The target was an anti-sigma factor antagonist from Nocardia, possibly a single domain of the full protein. Its site combined nonpolar helical surface and adjoining loops with scattered polar and charged side chains. The binder was a 118-residue nanobody.

Target sequence: MRHKDQLPGFAVDIVAKGEAIVVVVAGEVDIYTAPRMAEALEQAVARAPRPLVVDLSAVKFFDSSGLNVLLRGMQATAELRVVASPVVRRLVEVTGLTTVLRIFDRVDDAITATGDISDHR

Starting nanobody: EVQLVESGGGLVQPGGSLTLSCAASGFTVSSYLMAWYRQAPGKKRELVAAIFPDGDTFYMDSVKGRFTISRDNAKNSVYLQMNSLRAEDTAVYYCARFDSSSPDLLSWGQGTLVTVSS

In silico complex, binder last:
């Protein structure tokens, strides 16, 4: 069964993985679908995950409305991590947002990454 | 033709203030994510502040409380009010328009230099 009432071109789910919460997004993120992504992110933030992962690896289109959701999410939690498709990664790189968003290729890496940042405050 | 023209940069002492202006033509500023970026010599260009079509704003942590982004839709312009300037704010500041439906993704102006020096 497909996600309830989602258009074939967009889906969003919240998945708990231990202390982590993964918001899984697929398809096209635009002005019509970004609000659903935002609602999922708000629900995930409220659970105080360690970390919050936004999995955009199955996203084929991502515009300024999607970027707004990510930036607002980053303001809401210090531990937001993003798993990017090639389209999303290029967008983050060309807009210079690699300095504010932590980008990963795979969900497992995003969940387990300690990096050298959070341990040194 | 899309154009962004920044102005208002200059030399200022620490603790001083400047207002940067971005005059836009060829599009309506309120329809796009508009942003200020800055680039210090030898450093990557970084997002400073943004204003979204719905009027929401974003600031990098080091400028929160000191910088304010705003827009004037009648003048089709975006502003960056910079208060309590510090030496680390020294950079070329760029006004940018974000349009992910365009192959160019971002349009930039030529930049305006802000130098904060005692």
């Amino acid at each position: 069964m497909r996600h309830k009432d989602q258009l074939p071109g967009f889906a969003v789910d919240i998945v708990a993985k231990g202390e982590a919460i993964v918001v899984v997004v697929a398809g096209e993120v635009d002005i019509y679908t970004a609000p659903r992504m935002a609602e999922a992110l708000e629900q995930a933030v409220a659970r105080a995950p360690r970390p919050l992962v936004v999995d955009l690896s199955a996203v084929k289109f991502f515009d300024s409305s999607g970027l707004n959701v990510l930036l607002r999410g980053m303001q809401a939690t210090a531990e937001l991590r993003v798993v990017a498709s090639p389209v999303v990664r290029r967008l983050v790189e060309v807009t210079g947002l690699t300095t504010v968003l932590r980008i990963f290729d795979r969900v497992d890496d995003a969940i387990t990454a300690t990096g050298d940042i959070s341990d040194h405050r | 033709e899309v154009q962004l023209v920044e102005s208002g940069g200059g030399l200022v002492q620490p603790g001083g203030s400047l207002t940067l202006s971005c005059a836009a033509s060829g599009f309506t500023v309120s329809s796009y994510l508009m942003a200020w970026y800055r680039q210090a010599p030898g450093k990557k260009r970084e997002l400073v502040a943004a204003i979204f079509p719905d009027g929401d704003t974003f600031y990098m942590d080091s400028v929160k409380g000191r910088f304010t982004i705003s827009r004037d839709n009648a003048k089709n312009s975006v502003y960056l009010q910079m208060n309590s300037l510090r030496a680390e704010d020294t950079a070329v500041y760029y006004c940018a328009r974000f349009d992910s439906s365009s192959p160019d993704l971002l349009s930039w102006g030529q930049g305006t230099l802000v130098t904060v020096s005692s």

All structures and effects described here were computed, not measured, and real binding may differ. Numbering is sequential along each chain and follows no antibody scheme.

In the starting design, the first baseline, the binder's CDR2 lay along the target helix bearing Asn68, Leu71, Arg72, Met74 and Gln75. CDR3 reached from target Asp63 and Ser64 to Leu91, Val94 and Thr95. From the binder's framework, Tyr37 hydrogen-bonded to the backbone of target Thr95, and Leu47 rested against target Leu97.

## Mutant 1: L33S+F52R

Leu33 in CDR1, which touched target Ser64, became serine, and Phe52 in CDR2, which lay against target Asn68 and Leu71, became arginine. Against the baseline, this mutant lost heavily on predicted affinity. No reliable pose emerged. Lost nonpolar surface and a positive charge near target Arg72 were plausible causes, but the replacements could not be judged separately.

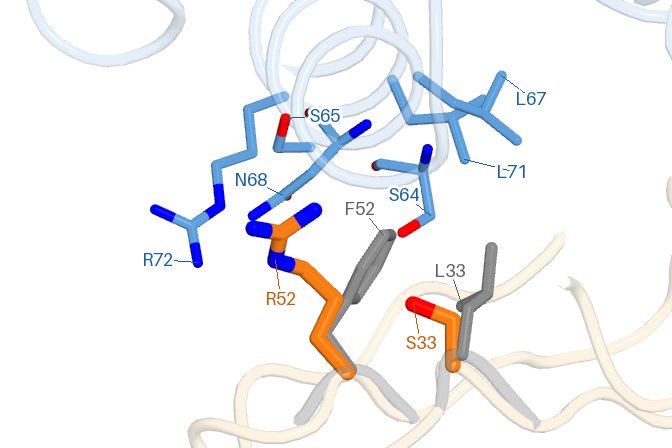
L33S+F52R laid onto the earlier pose near target Ser64, Asn68, Leu71 and Arg72, with old side chains gray, new ones orange and target residues blue. These views use one predicted model apiece and draw its polar contacts as dashes; the discussion ignores those that don't recur across predictions.

## Mutant 2: F58L+F98P

The binder's Phe58 had covered target Leu71, Met74 and Gln75, while its Phe98 met target Ser64, Leu67, Leu91 and Thr95. Replacing them with leucine and proline strongly disfavored modelled binding. The nanobody could not be placed with confidence. Removing both rings probably cost much hydrophobic contact, and proline may also have distorted CDR3.

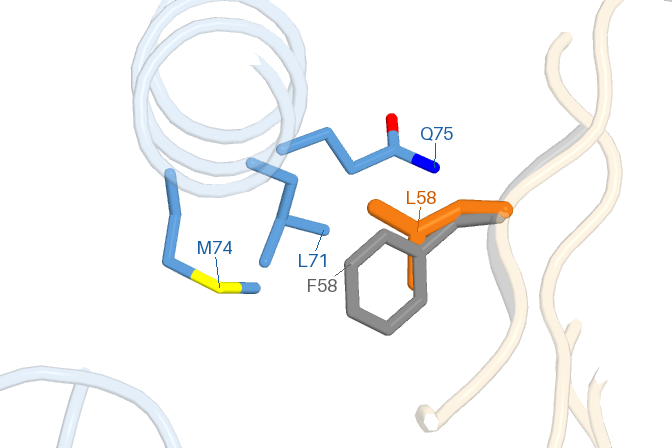
F58L laid onto the earlier pose, beside target Leu71, Met74 and Gln75.

## Mutant 3: S100H+L106T

In CDR3, histidine replaced Ser100, which touched target Asp63, and threonine replaced Leu106, which touched target Thr95. Predicted affinity was lower than the baseline's. His100 only grazed target Asp63 and Ser64, and Thr106 scarcely reached target Val94. Looser contact at either position could have accounted for the decline.

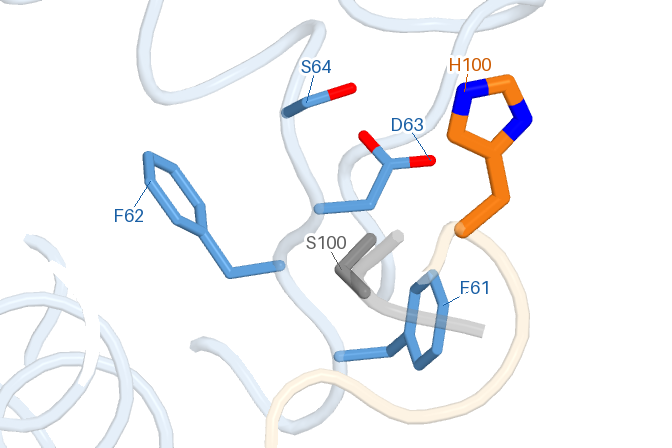
S100H beside target Phe61, Phe62, Asp63 and Ser64.

## Mutant 4: F52Q+L106N

Polar amides replaced the binder's Phe52, which had rested on target Asn68 and Leu71, and its Leu106, which had rested on target Thr95. Given this pair, binding was expected to be greatly diminished. There was no dependable pose to inspect, although amides would presumably cover nonpolar surface less well than the residues they replaced.

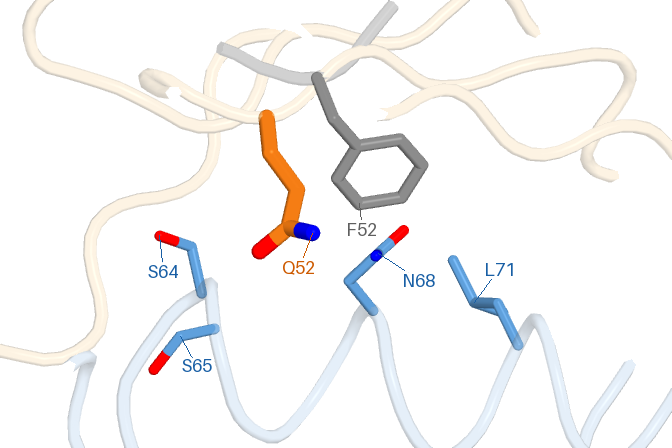
F52Q with target Ser64, Ser65, Asn68 and Leu71.

## Mutant 5: S100D

The binder's Ser100, in contact with target Asp63, became aspartate. The mutant won on predicted affinity and became the baseline. Asp100 hydrogen-bonded to both the backbone and the side chain of target Ser64, which apparently outweighed the like charge of target Asp63 close by. Elsewhere, binder Glu46 gained contact with target Thr99 and binder Phe52 with target Arg72, while binder Leu33 left target Ser64.

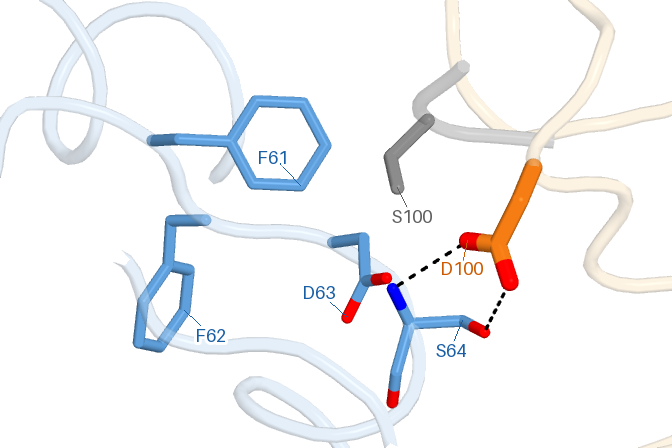
S100D alongside the target stretch from Phe61 to Ser64.

## Mutant 6: D100N

Asparagine, similar in shape but neutral, replaced the binder's Asp100, which had bonded to target Ser64 beside Asp63. The replacement disfavored computed binding. Asn100 made only glancing contact with those two residues. Any relief from repulsion seemed to be worth less than the hydrogen bonds accepted by the carboxylate.

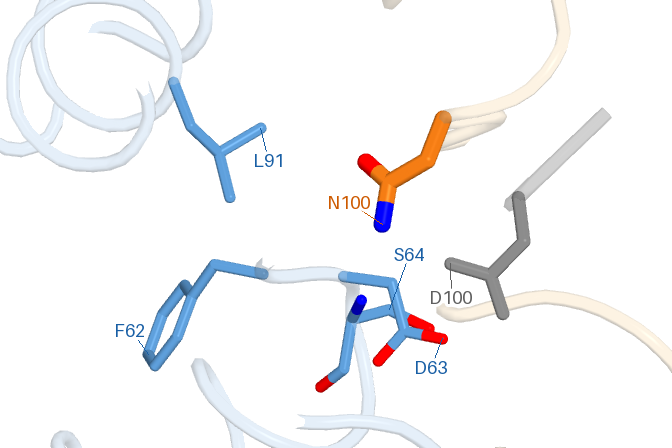
D100N with target Phe62, Asp63, Ser64 and Leu91.

## Mutant 7: F98S+L105V

Two CDR3 side chains were shortened: Phe98, which in this baseline met target Ser64 and Leu67, and Leu105, which met target Asp63, Leu67, Leu91 and Thr95. Predicted affinity was far lower. The pose was too uncertain to assign contacts, but serine and valine together probably left the target's leucines poorly covered.

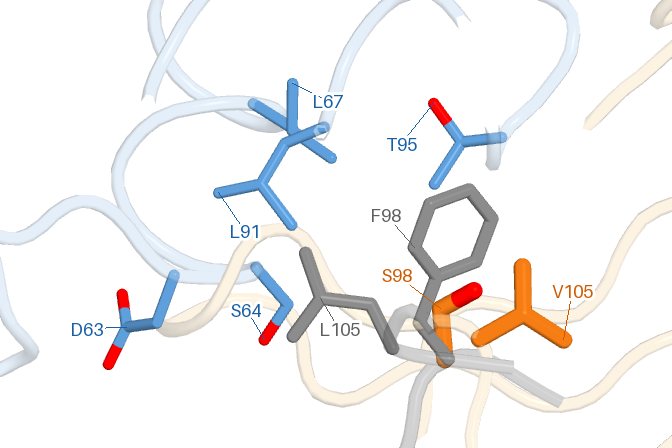
F98S+L105V laid onto the earlier pose, among target Asp63, Ser64, Leu67, Leu91 and Thr95.

## Mutant 8: D100P

Proline took the place of binder Asp100, the hydrogen-bond partner of target Ser64 and neighbor of target Asp63. Given this replacement, diminished binding was expected. Pro100 still touched Asp63, but the bonds to Ser64 vanished and the pose shifted. The binder's Phe98, Pro103 and Leu105 gained contacts with target Leu91, Arg90 and Val94, respectively, while its Glu46 left target Thr99. The gains apparently fell short of the losses.

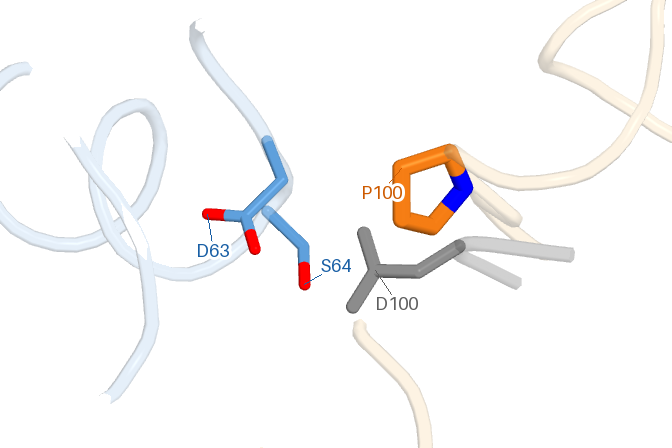
D100P next to target Asp63 and Ser64.

## Mutant 9: F58V+D100S

Valine replaced binder Phe58, then touching target Leu71, Met74, Gln75 and Val100, and serine replaced binder Asp100, bonded to target Ser64. The mutant lost to the baseline on predicted affinity. Val58 retained only Met74 and Gln75, although binder Leu47 picked up target Val100, and Ser100 bonded to Ser64 through its own backbone. Reduced nonpolar coverage, altered hydrogen bonding or both may have been responsible.

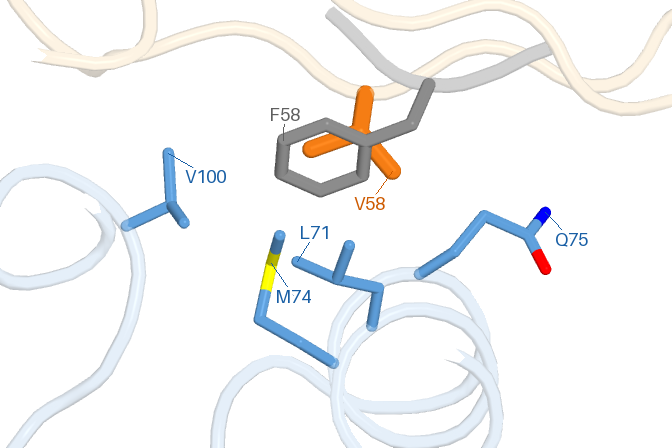
F58V facing target Leu71, Met74, Gln75 and Val100.

## Mutant 10: F52L

The binder's Phe52, by then lying against target Asn68 and Arg72, became leucine. This disfavored modelled binding. Leu52 touched the same residues, so the contacts alone did not explain the result. A broad, flat ring may have fitted against the amide and guanidinium groups better than a branched chain did.

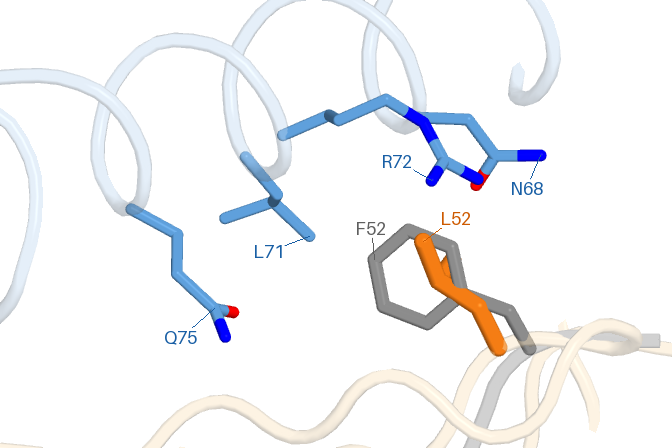
F52L with target Asn68, Leu71, Arg72 and Gln75.

## Mutant 11: D54N

Asp54 in CDR2, which formed a salt bridge with target Arg72, became asparagine. Predicted affinity was far higher, and the mutant became the baseline.

Asn54 itself only brushed target Asn68, but the pose shifted. Binder Leu33 and Phe52 gained contact with target Ser64, and binder Asp56 hydrogen-bonded to target Asn68. The binder's Glu46, Phe52 and Thr57 lost contacts with target Thr99, Arg72 and Gln75, respectively. Salt bridges often contribute little once the cost of shedding water is paid, and removing this charge may have let the nanobody settle into a better overall fit.

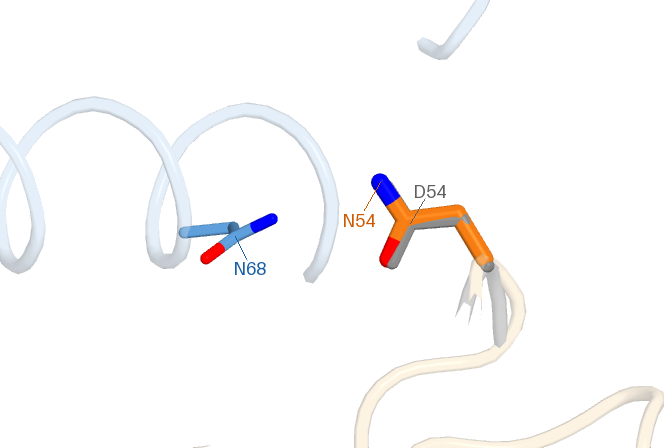
D54N near target Asn68, with the old binder laid onto the new pose.

## Mutant 12: D100S+L106A

Serine replaced binder Asp100, which in the shifted pose still sat against target Asp63 but no longer bonded to Ser64, and alanine replaced binder Leu106, which touched target Val94. Given the pair, improved binding was expected, and both replacements entered the baseline.

Ser100 lay against target Phe61 and Asp63 and hydrogen-bonded to the backbone of Phe62. Ala106 hardly reached target Val94, while binder Phe98 gained that contact and left target Leu91. Without its hydrogen bonds, the aspartate may have become a liability, although the benefit could also have come from the smaller residue at 106.

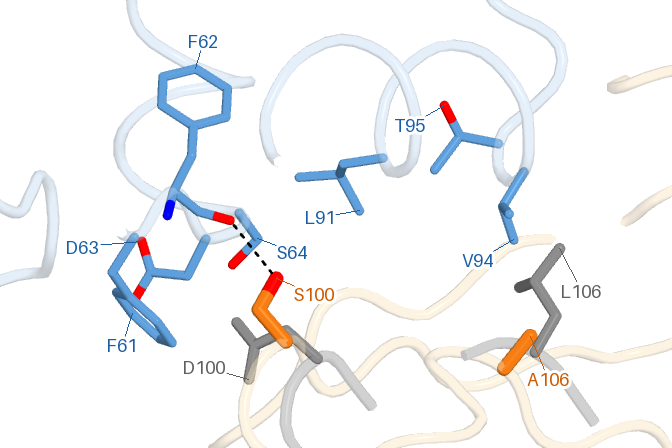
D100S+L106A with target Phe61, Phe62, Asp63, Leu91 and Val94.

## Mutant 13: P103E

Glutamate replaced Pro103 in CDR3, whose backbone hydrogen-bonded to target Arg90. The mutant tied with the baseline on predicted affinity, and proline was retained. Glu103 made the same backbone bond and added no salt bridge, which probably explained the tie.

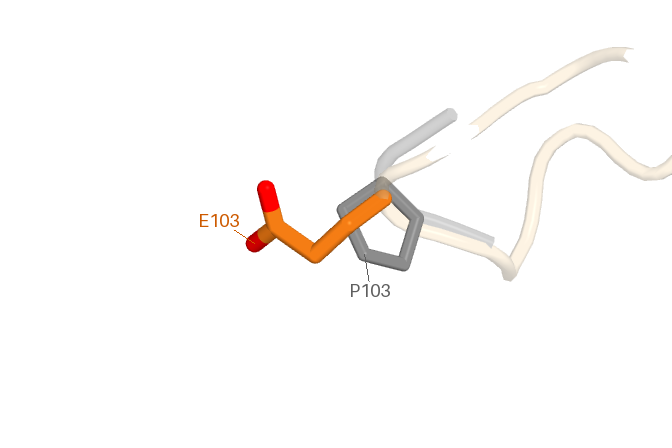
P103E, with no target residue near enough to be drawn.

## Mutant 14: D56G+S100Y

The binder's Asp56, hydrogen-bonded to target Asn68, became glycine, and its Ser100, nestled against target Phe61, Phe62 and Asp63, became tyrosine. Together they strongly disfavored computed binding. No trustworthy pose was found. Glycine offered no side chain to Asn68, and tyrosine may have crowded the target loop, but neither effect was isolated.

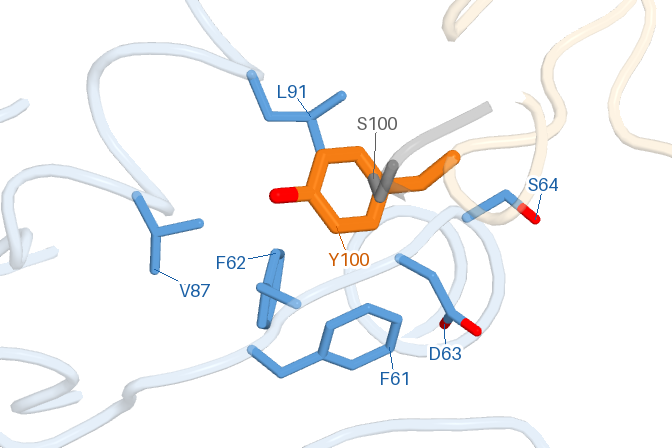
S100Y among target Phe61, Phe62, Asp63, Ser64, Val87 and Leu91.

## Mutant 15: A106I

The binder's Ala106, only just in reach of target Val94, was enlarged to isoleucine. Predicted affinity was lower than the baseline's. Ile106 made fuller contact with Val94, so lost contact there was not the explanation. Its branched bulk may have suited the CDR3 conformation less well.

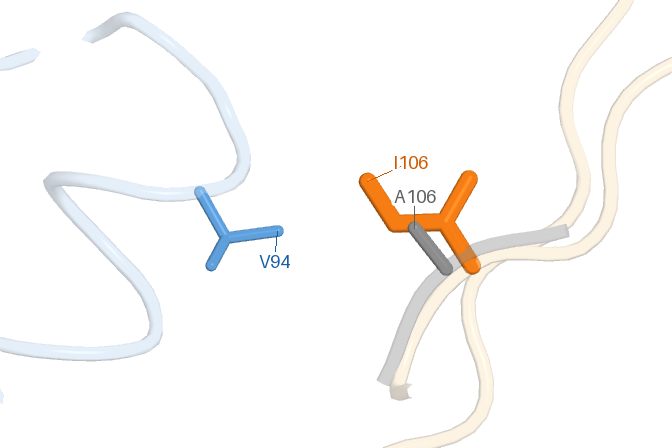
A106I beside target Val94.

## Mutant 16: S101A+P103H

In CDR3, alanine replaced Ser101, which brushed target Phe61, and histidine replaced Pro103, whose backbone bonded to target Arg90. Given these replacements, binding was expected to diminish. Ala101 lightly touched target Phe62, Val87 and Leu91, His103 found no stable partner, and binder Ser100 lost its bond to the backbone of target Phe62. Either replacement might have reshaped the loop enough to break both hydrogen bonds.

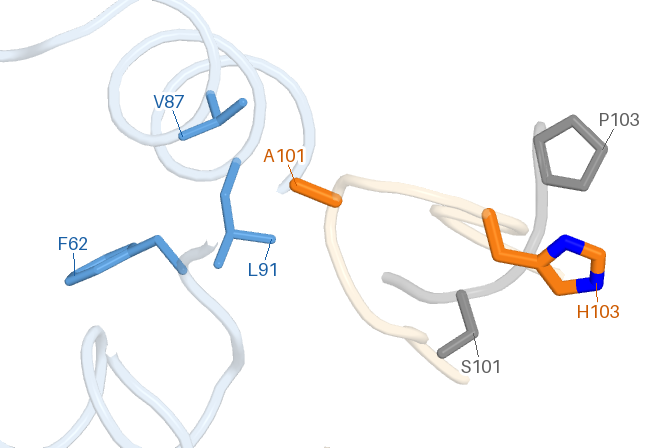
S101A+P103H near target Phe62, Val87 and Leu91, with the old binder laid onto the new pose.

## The resulting design

Mutant 12 was the best design overall, with predicted binding far better than at the start. Because position 100 had returned to serine, it differed from the starting nanobody only by D54N+L106A.

Final nanobody: EVQLVESGGGLVQPGGSLTLSCAASGFTVSSYLMAWYRQAPGKKRELVAAIFPNGDTFYMDSVKGRFTISRDNAKNSVYLQMNSLRAEDTAVYYCARFDSSSPDLASWGQGTLVTVSS

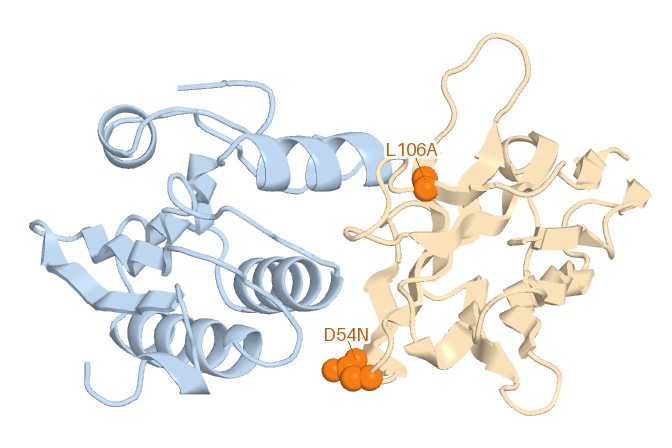
The whole final complex, with the target pale blue, the binder pale orange and the D54N+L106A side chains as orange spheres.

## What the predictions favored

The predictions favored aromatic and aliphatic side chains over the target's helices. In the confidently modelled final interface, binder Phe52 covered target Ser64, Leu67, Asn68 and Leu71, binder Phe58 covered target Leu71, Met74, Leu97 and Val100, and binder Phe98 met target Val94 and Thr95. The binder's Leu33, Leu47, Met60 and Leu105 extended this surface. Every mutant lacking one of those rings fared worse, although only Phe52 was replaced alone.

Hydrogen bonds complemented the packing. Binder Tyr37 and Ser100 bonded to the target backbone at Thr95 and Phe62, binder Asp56 to target Asn68, and the backbones of binder Thr57 and Pro103 to target Arg72 and Arg90.

On the binder, position 54 favored neutral asparagine over aspartate, even at the price of a salt bridge, and position 106 favored alanine over isoleucine. Position 100 did best with a small residue able to hydrogen-bond in the prevailing pose: aspartate earlier, and serine, alongside Ala106, later. The changes to avoid were removal of the aromatic rings, loss of the CDR3 hydrogen bonds and, less certainly, bulk at position 100.